Client: The target is the surface-adhesin protein E-like domain-containing protein from Acinetobacter rudis: MLKKVIVATILTLSTVASADAYRREFEYYMRLDTQDREKYTAFLLSLDWYNVLEKNHGDFIYQMNLSKVGKINLDGITKVWVKSIFQEASDLQVYTEHDYALELYQYDCDKKNFILLQSKIYKLGGRVNKNINAPRLVWTPIIDGSDDEKIFQAACFYAAIQSI

The starting minibinder is: MSEEEKEILEYAEYKISLALSNFKQNVERQVREVLEEAEEDGDMTDEDVLDKIDDIIDTQLEGLPAQLNFIYGVVKFELEELEEDED

Predicted starting complex, target first:
């Protein structure tokens, strides 16, 4: 019952063709027969971290892993880990080449907003260099056409799959 | 071509490019890891290295068609819906 209500809510929000890419992807995914849906989901789970966004000609890579994406709760909210890989050292020397961050995002898939809850910065070799928690939880709107929207679309698609 | 059709094609171009970039980067990263392992482990032969690279390529080639077929399916589905709405 609850899972079907969440799925139905996601599908009803897809009333406008191609308005939100994740809703169209999820609608197509739900129209696949069960065997094809399970096969595609198994494929996604077999991926480790994979690229959902590349910025500045690959200087920054953002990755997602389906197993690290939360289910959408009753309010349309999910928590998602995003891995950011830095191919270029920062001017402030916070990040060196090939450092990465794991960042916990909270997405409102209905309102198209996010909060960055936590950042963990790792040096090459996996040692945590810095752990930053958000001092205040303020929702930030996601701008149409932005890079934030591309990450949002991937996160909400994965969260919809996890919520079945 | 309508604005809706342009948006669908822009989605396809972006997602296909991303799928190909994922394939390329995964192969490059994993091959680099094998070569680094071979430098650290003096017991790896050239044949051992080539066998590992072959396995990497086979694995990545299994996944790429699945991603591209899914993107094609979404595009076909969206374009068919636009034709129905025009009738």
């Amino acid at each position: 019952m609850l899972k079907k209500v969440i799925v139905a809510t996601i599908l009803t929000l897809s009333t406008v063709a191609s308005a939100d890419a994740y809703r169209r992807e999820f609608e197509y995914y739900m129209r696949l027969d069960t065997q094809d849906r399970e096969k595609y989901t198994a494929f996604l789970l077999s991926l480790d971290w994979y690229n959902v966004l590349e910025k500045n000609h690959g200087d920054f890579i953002y990755q997602m892993n389906l197993s690290k994406v939360g289910k959408i709760n009753l309010d349309g909210i999910t928590k998602v880990w995003v891995k950011s890989i830095f191919q270029e050292a920062s001017d402030l020397q916070v990040y060196t080449e090939h450092d990465y961050a794991l960042e916990l995002y909270q997405y409102d898939c209905d309102k198209k907003n996010f909060i960055l809850l936590q950042s963990k910065i790792y040096k090459l070799g996996g040692r945590v260099n810095k752990n930053i928690n958000a001092p205040r939880l303020v929702w930030t709107p996601i701008i149409d056409g932005s890079d934030d929207e591309k990450i949002f679309q991937a996160a909400c698609f994965y969260a919809a799959i996890q919520s079945i | 071509m309508s604005e809706e059709e342009k948006e669908i094609l822009e989605y396809a171009e972006y997602k296909i490019s991303l799928a190909l970039s994922n394939f390329k980067q995964n192969v490059e990263r994993q091959v680099r890891e094998v070569l680094e392992e071979a430098e650290e482990d003096g017991d790896m032969t050239d044949e051992d290295v080539l066998d590992k690279i072959d396995d990497i390529i086979d694995t990545q080639l299994e996944g790429l068609p699945a991603q591209l077929n899914f993107i094609y399916g979404v595009v076909k589905f969206e374009l068919e819906e636009l034709e129905e709405d025009e009738d």

Consultant: Every structure and effect on binding discussed here comes from computation, not from measurement.

Client: Does F70R/F77M/E78D reduce binding to the target?

Consultant: Yes, it is predicted to reduce it. In the starting binder, our template, Phe70 nestles among the target's Glu25, Tyr28, Tyr29, Leu32, Tyr40 and Phe157. Further along the second helix, Phe77 lies against target Arg24, Glu27, Tyr28 and Arg31, and binder Glu78 forms a salt bridge with that Arg24. The mutant cannot be placed reliably. Burying arginine in a largely aromatic pocket is a plausible cause, but any of the three changes could contribute.

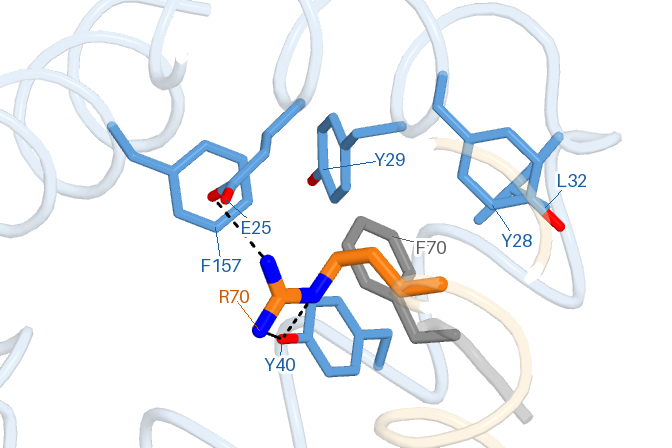
F70R, with the old side chain gray, the new one orange, and target residues including Tyr28, Tyr29 and Tyr40 blue. Dashes in these pictures mark polar contacts in a single prediction; the description keeps to bonds found in a majority of the models.

Client: Suppose Q30L/G73D were introduced. What would happen to binding?

Consultant: It would probably weaken greatly. Binder Gln30 has no lasting contact, and Gly73 only grazes target Tyr28. Aspartate adds bulk and charge there, but without a dependable model of the complex, the cause stays open.

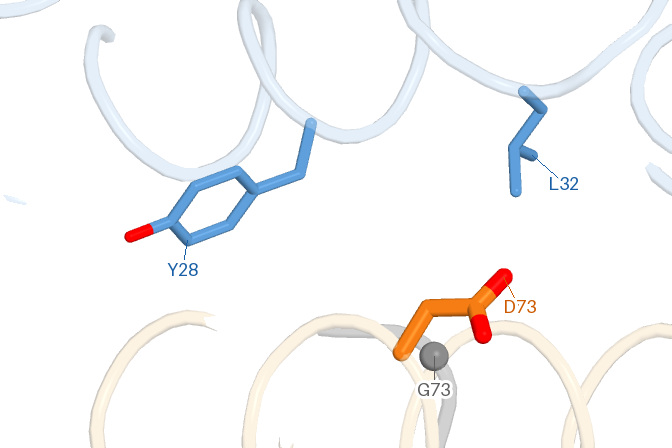
G73D beside target Tyr28 and Leu32.

Client: Is binding diminished in the K15E mutant?

Consultant: No, predicted binding is essentially undiminished. Lys15, on the binder's first helix, trades a salt bridge with target Glu25 for two neighbouring negative charges. That looks unfavorable, so the bridge may contribute little. The template keeps lysine.

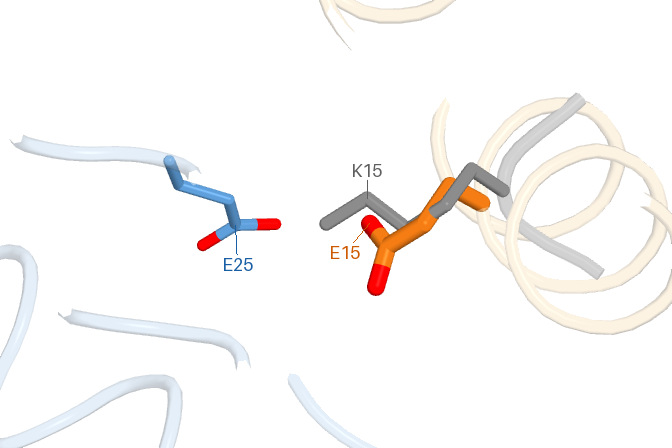
K15E beside target Glu25.

Client: Does Q67M reduce binding?

Consultant: No, it increases predicted binding, and this mutant becomes the template. Gln67, on the binder's second helix, rests against target Phe43, while methionine reaches both Phe43 and Tyr50. A flexible, nonpolar side chain seems to suit these aromatic rings.

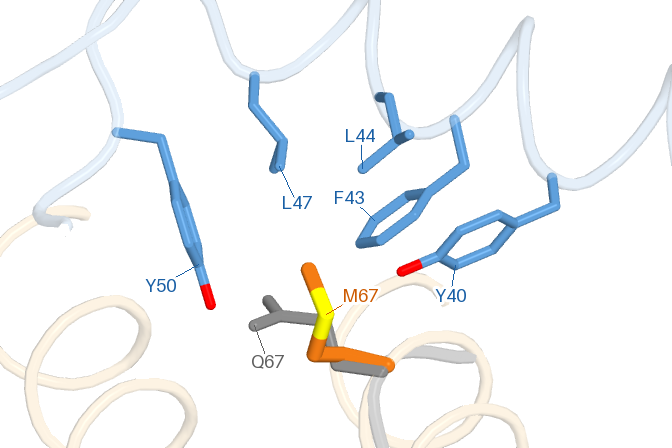
Q67M with target Phe43, Tyr50 and their neighbours.

Client: Suppose D55E/M67Q were introduced. What would happen?

Consultant: Binding would probably weaken. Binder position 55 has no steady contact either way. The restored Gln67 touches target Phe43 and Tyr50, as methionine does, and even hydrogen-bonds to Tyr50. Together with the previous mutant, this suggests that the patch values nonpolar contact above a hydrogen bond.

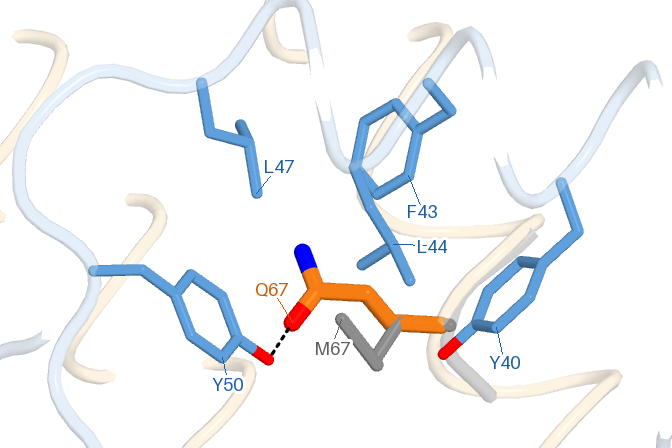
M67Q with target Phe43, Tyr50 and their neighbours.

Client: Is binding diminished in the A19Y/Q25D mutant?

Consultant: Yes, the prediction has it diminished. Binder Ala19 skims target Tyr50, whereas tyrosine leans on target Phe43. Binder position 25 keeps its hydrogen bond to target Asn51. The binder shifts and its Met67 loses Tyr50, perhaps through crowding by the new ring, though the added charge could also matter.

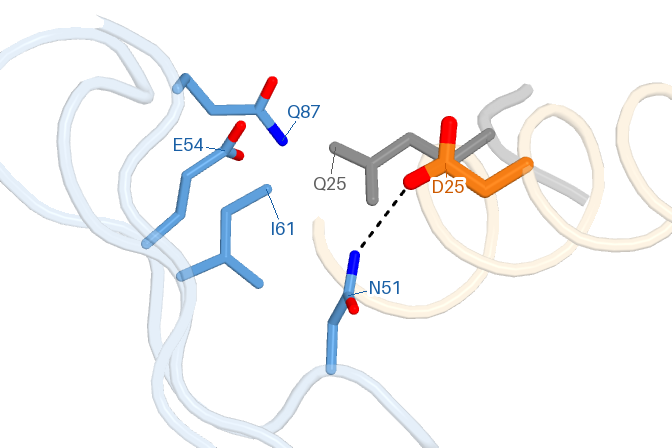
Q25D near target Asn51 and Glu54.

Client: Does Q25I reduce binding?

Consultant: Yes, it reduces modelled binding. Binder Gln25 hydrogen-bonds to Asn51 on a target strand. Isoleucine's side chain cannot, and only brushes target Asn51 and Glu54, so the lost bond is the likely cost.

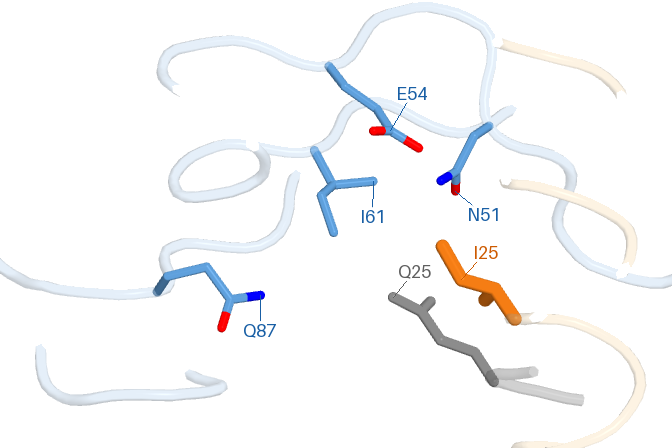
Q25I near target Asn51 and Glu54.

Client: Suppose the binder carried G63Q/N69D. How would it bind?

Consultant: Binding would likely improve, and both changes enter the template. Binder Gly63 hardly reaches target Phe43, while glutamine lies against Phe43 and Leu47. Binder position 69 has no steady contact before or after. Fuller coverage of the hydrophobic patch may explain the gain, although neither change is tested alone.

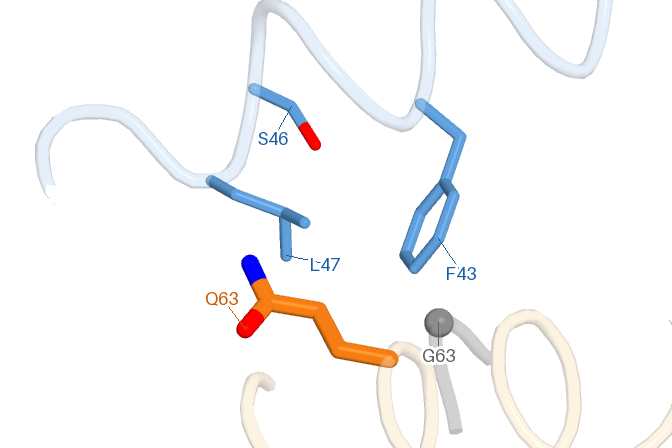
G63Q with target Phe43, Ser46 and Leu47.

Client: Is binding diminished in the E7H/A19Q mutant?

Consultant: Yes, it is predicted to fall sharply. Binder position 7 loses a faint contact with target Arg24. Yet binder Gln19 presses against and hydrogen-bonds to target Tyr50, which alanine only skims, and binder Met67 gains target Tyr40. These contacts do not explain the loss.

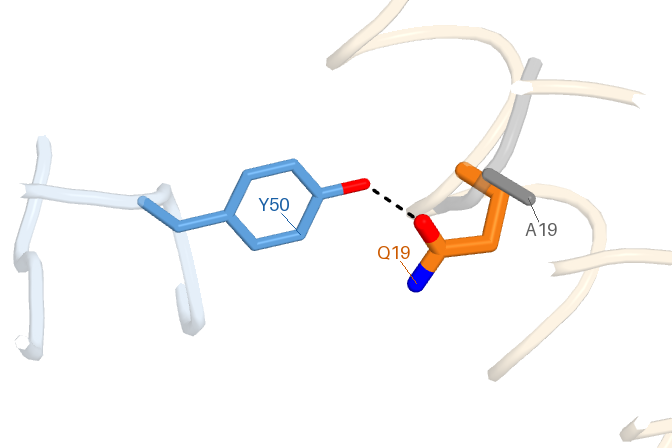
A19Q beside target Tyr50, with the old binder laid onto the new pose.

Client: Does Y11W reduce binding?

Consultant: No, computed binding holds, and the template is unchanged. Binder Tyr11 both rests on target Glu25 and hydrogen-bonds to it. Tryptophan keeps only the packing, which suggests that a large ring can do without the bond.

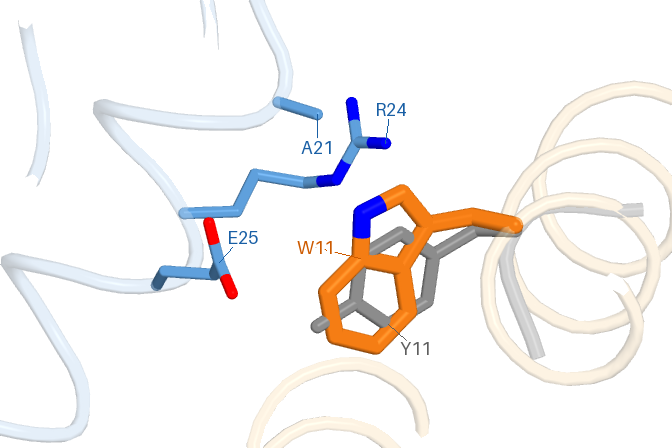
Y11W with target Ala21, Arg24 and Glu25.

Client: Suppose S17G/E33D were introduced. What would follow?

Consultant: Binding would likely improve, making this the template. Both positions lie on the binder's first helix, and neither touches the target consistently before or after, so the contacts offer no explanation.

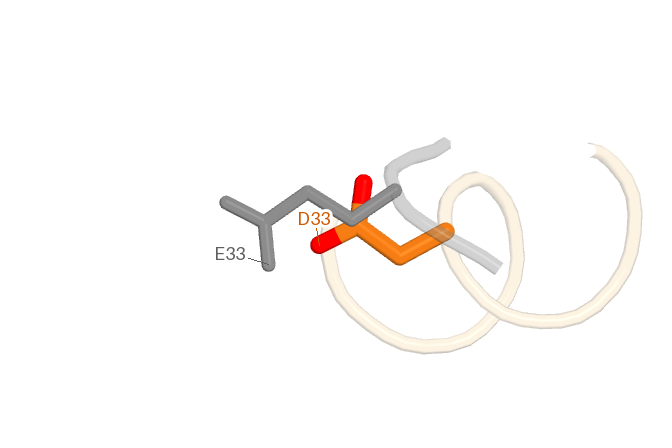
E33D, with no target residue close enough to be drawn.

Client: Is binding diminished in the S21H/M67F mutant?

Consultant: Yes, it is expected to be diminished. Binder His21 keeps serine's hydrogen bond to target Glu54 and adds packing. Phe67 extends methionine's contacts to target Leu44 and Leu47. Binder Asn22 gains hydrogen bonds to target Tyr50 and Asn51, while binder Leu18 loses Asn51. The larger rings may fit less comfortably despite touching more, but neither can be singled out.

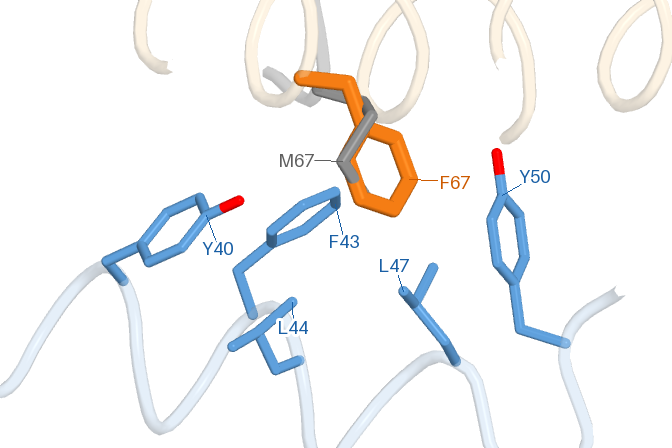
M67F among target Phe43, Leu44, Leu47 and Tyr50.

Client: Does Q25A/M67R reduce binding?

Consultant: Yes, the predicted reduction is large. Alanine gives up binder Gln25's hydrogen bonds to target Asn51 and Glu54. Arginine keeps methionine's contact with target Phe43 but loses Tyr50, and binder Gln63 leaves target Leu47 for a hydrogen bond to Ser46. Both the lost bonds and a charge on the hydrophobic patch could hurt.

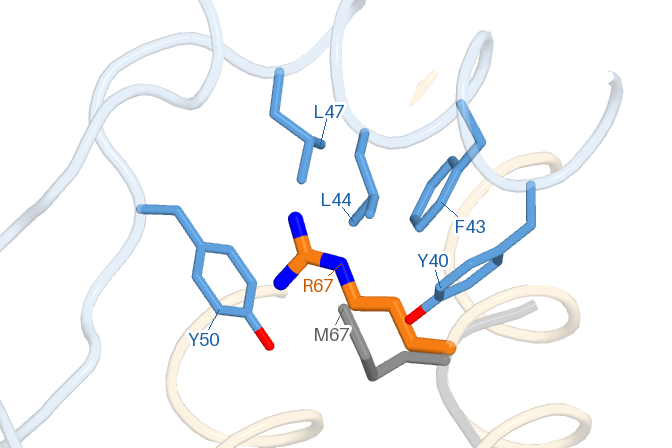
M67R among target Phe43, Leu47 and Tyr50.

Client: Suppose A19Y/N22S were introduced. What would happen to binding?

Consultant: It would probably weaken. Binder Ser22 preserves asparagine's contacts with target Tyr50 and Asn51, while Tyr19, unlike alanine, reaches target Leu47 and hydrogen-bonds to Tyr40. The binder shifts, rearranging contacts at its Tyr11 and Tyr14 and breaking Gln25's hydrogen bonds. Both mutants with Tyr19 move, hinting that the ring needs more room.

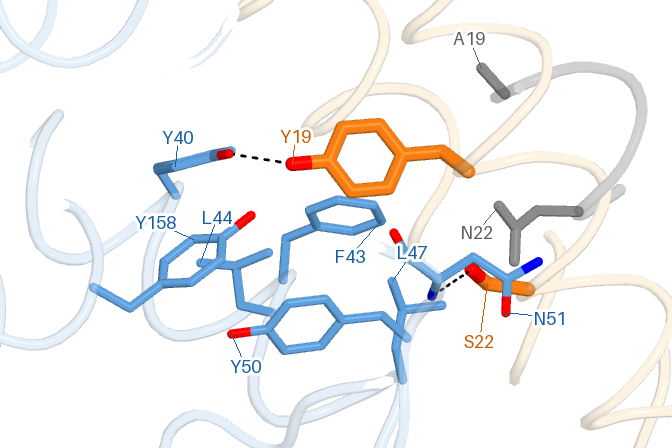
N22S and A19Y with target Tyr40, Leu47, Tyr50 and Asn51.

Client: Is binding diminished in the Y11F/K15F/F70L mutant?

Consultant: Yes, severely, according to the prediction, and no trustworthy arrangement emerges. The phenylalanines cannot make the hydrogen bond and salt bridge that binder Tyr11 and Lys15 offer target Glu25, and leucine takes the ring out of the aromatic pocket. Since earlier single changes at 11 and 15 are tolerated, I suspect the loss of Phe70, though it is not isolated.

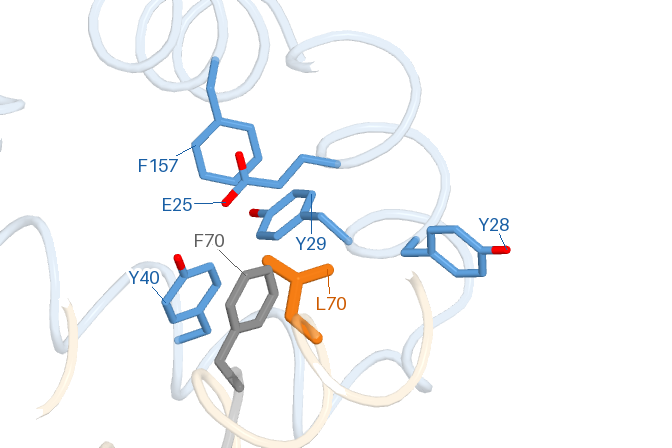
F70L among target Tyr28, Tyr29, Tyr40 and Phe157.

Client: Does Y11W/Q25I/G73D reduce binding?

Consultant: No, it increases predicted binding and becomes the template. Trp11 loses tyrosine's hydrogen bond but lies against target Arg24 and Glu25. Ile25 gives up glutamine's bonds and grazes target Ile61, Gln63, Ile85 and Gln87. Asp73 rests on target Tyr28, which glycine scarcely reaches, and hydrogen-bonds to Tyr40.

The binder also shifts. Its Leu18 gains target Leu53, and its Ser21 and Asn26 hydrogen-bond to target Asn51 and the Trp49 backbone, respectively. Meanwhile, its Tyr14 releases target Val52 and Lys150, and its Gln63 leaves target Phe43. On earlier templates, Y11W is neutral, Q25I is harmful and G73D belongs to a much poorer mutant, so the new position may be what accommodates them.

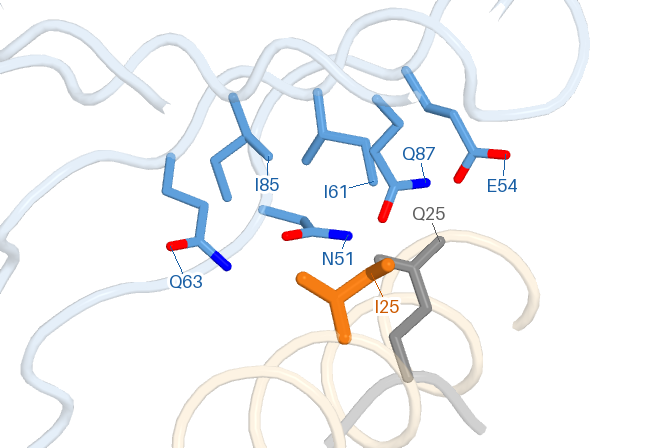
Q25I with target Asn51, Glu54, Ile61, Gln63, Ile85 and Gln87.

Client: Which design is best overall?

Consultant: This last template, carrying Y11W/S17G/Q25I/E33D/G63Q/Q67M/N69D/G73D. Its interface is modelled with confidence, and it is predicted to bind far better than the start: MSEEEKEILEWAEYKIGLALSNFKINVERQVRDVLEEAEEDGDMTDEDVLDKIDDIIDTQLEQLPAMLDFIYDVVKFELEELEEDED

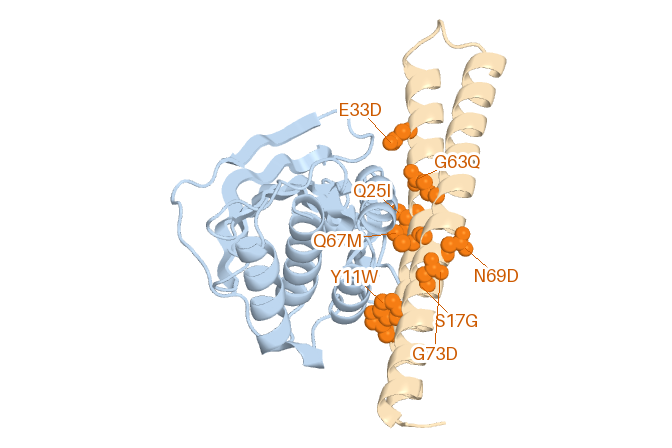
The whole final complex, with the target pale blue, the binder pale orange and side chains that differ from the start as orange spheres.

Client: What does this target want from a binder?

Consultant: On the binder's second helix, the predictions favor aromatic Phe70 in the pocket formed by target Tyr28, Tyr29 and Tyr40, and flexible, nonpolar Met67 against target Phe43, Leu44 and Tyr50. In the best design, binder Gln63 covers target Leu47, Asp73 bonds to target Tyr40, and Val74 and Phe77 lie against target Tyr28. Its acidic Glu78 and Glu81 pair with target Arg24 and Arg31.

On the first helix, they favor a ring at 11 over target Glu25, a small residue at 19, and nonpolar Leu18 with polar Ser21, Asn22 and Asn26 along the target strand from Trp49 to Glu54. Binder Arg29 and Arg32 also form salt bridges with target Asp99, as Glu40 does with target Arg127, though no mutant tests these.

The predictions disfavor replacing Phe70, enlarging Ala19 or putting a polar or charged residue at 67, with the caution that most of this evidence comes from combined changes. They also favor keeping Gln25's hydrogen bonds, unless the binder settles into a position that supplies others.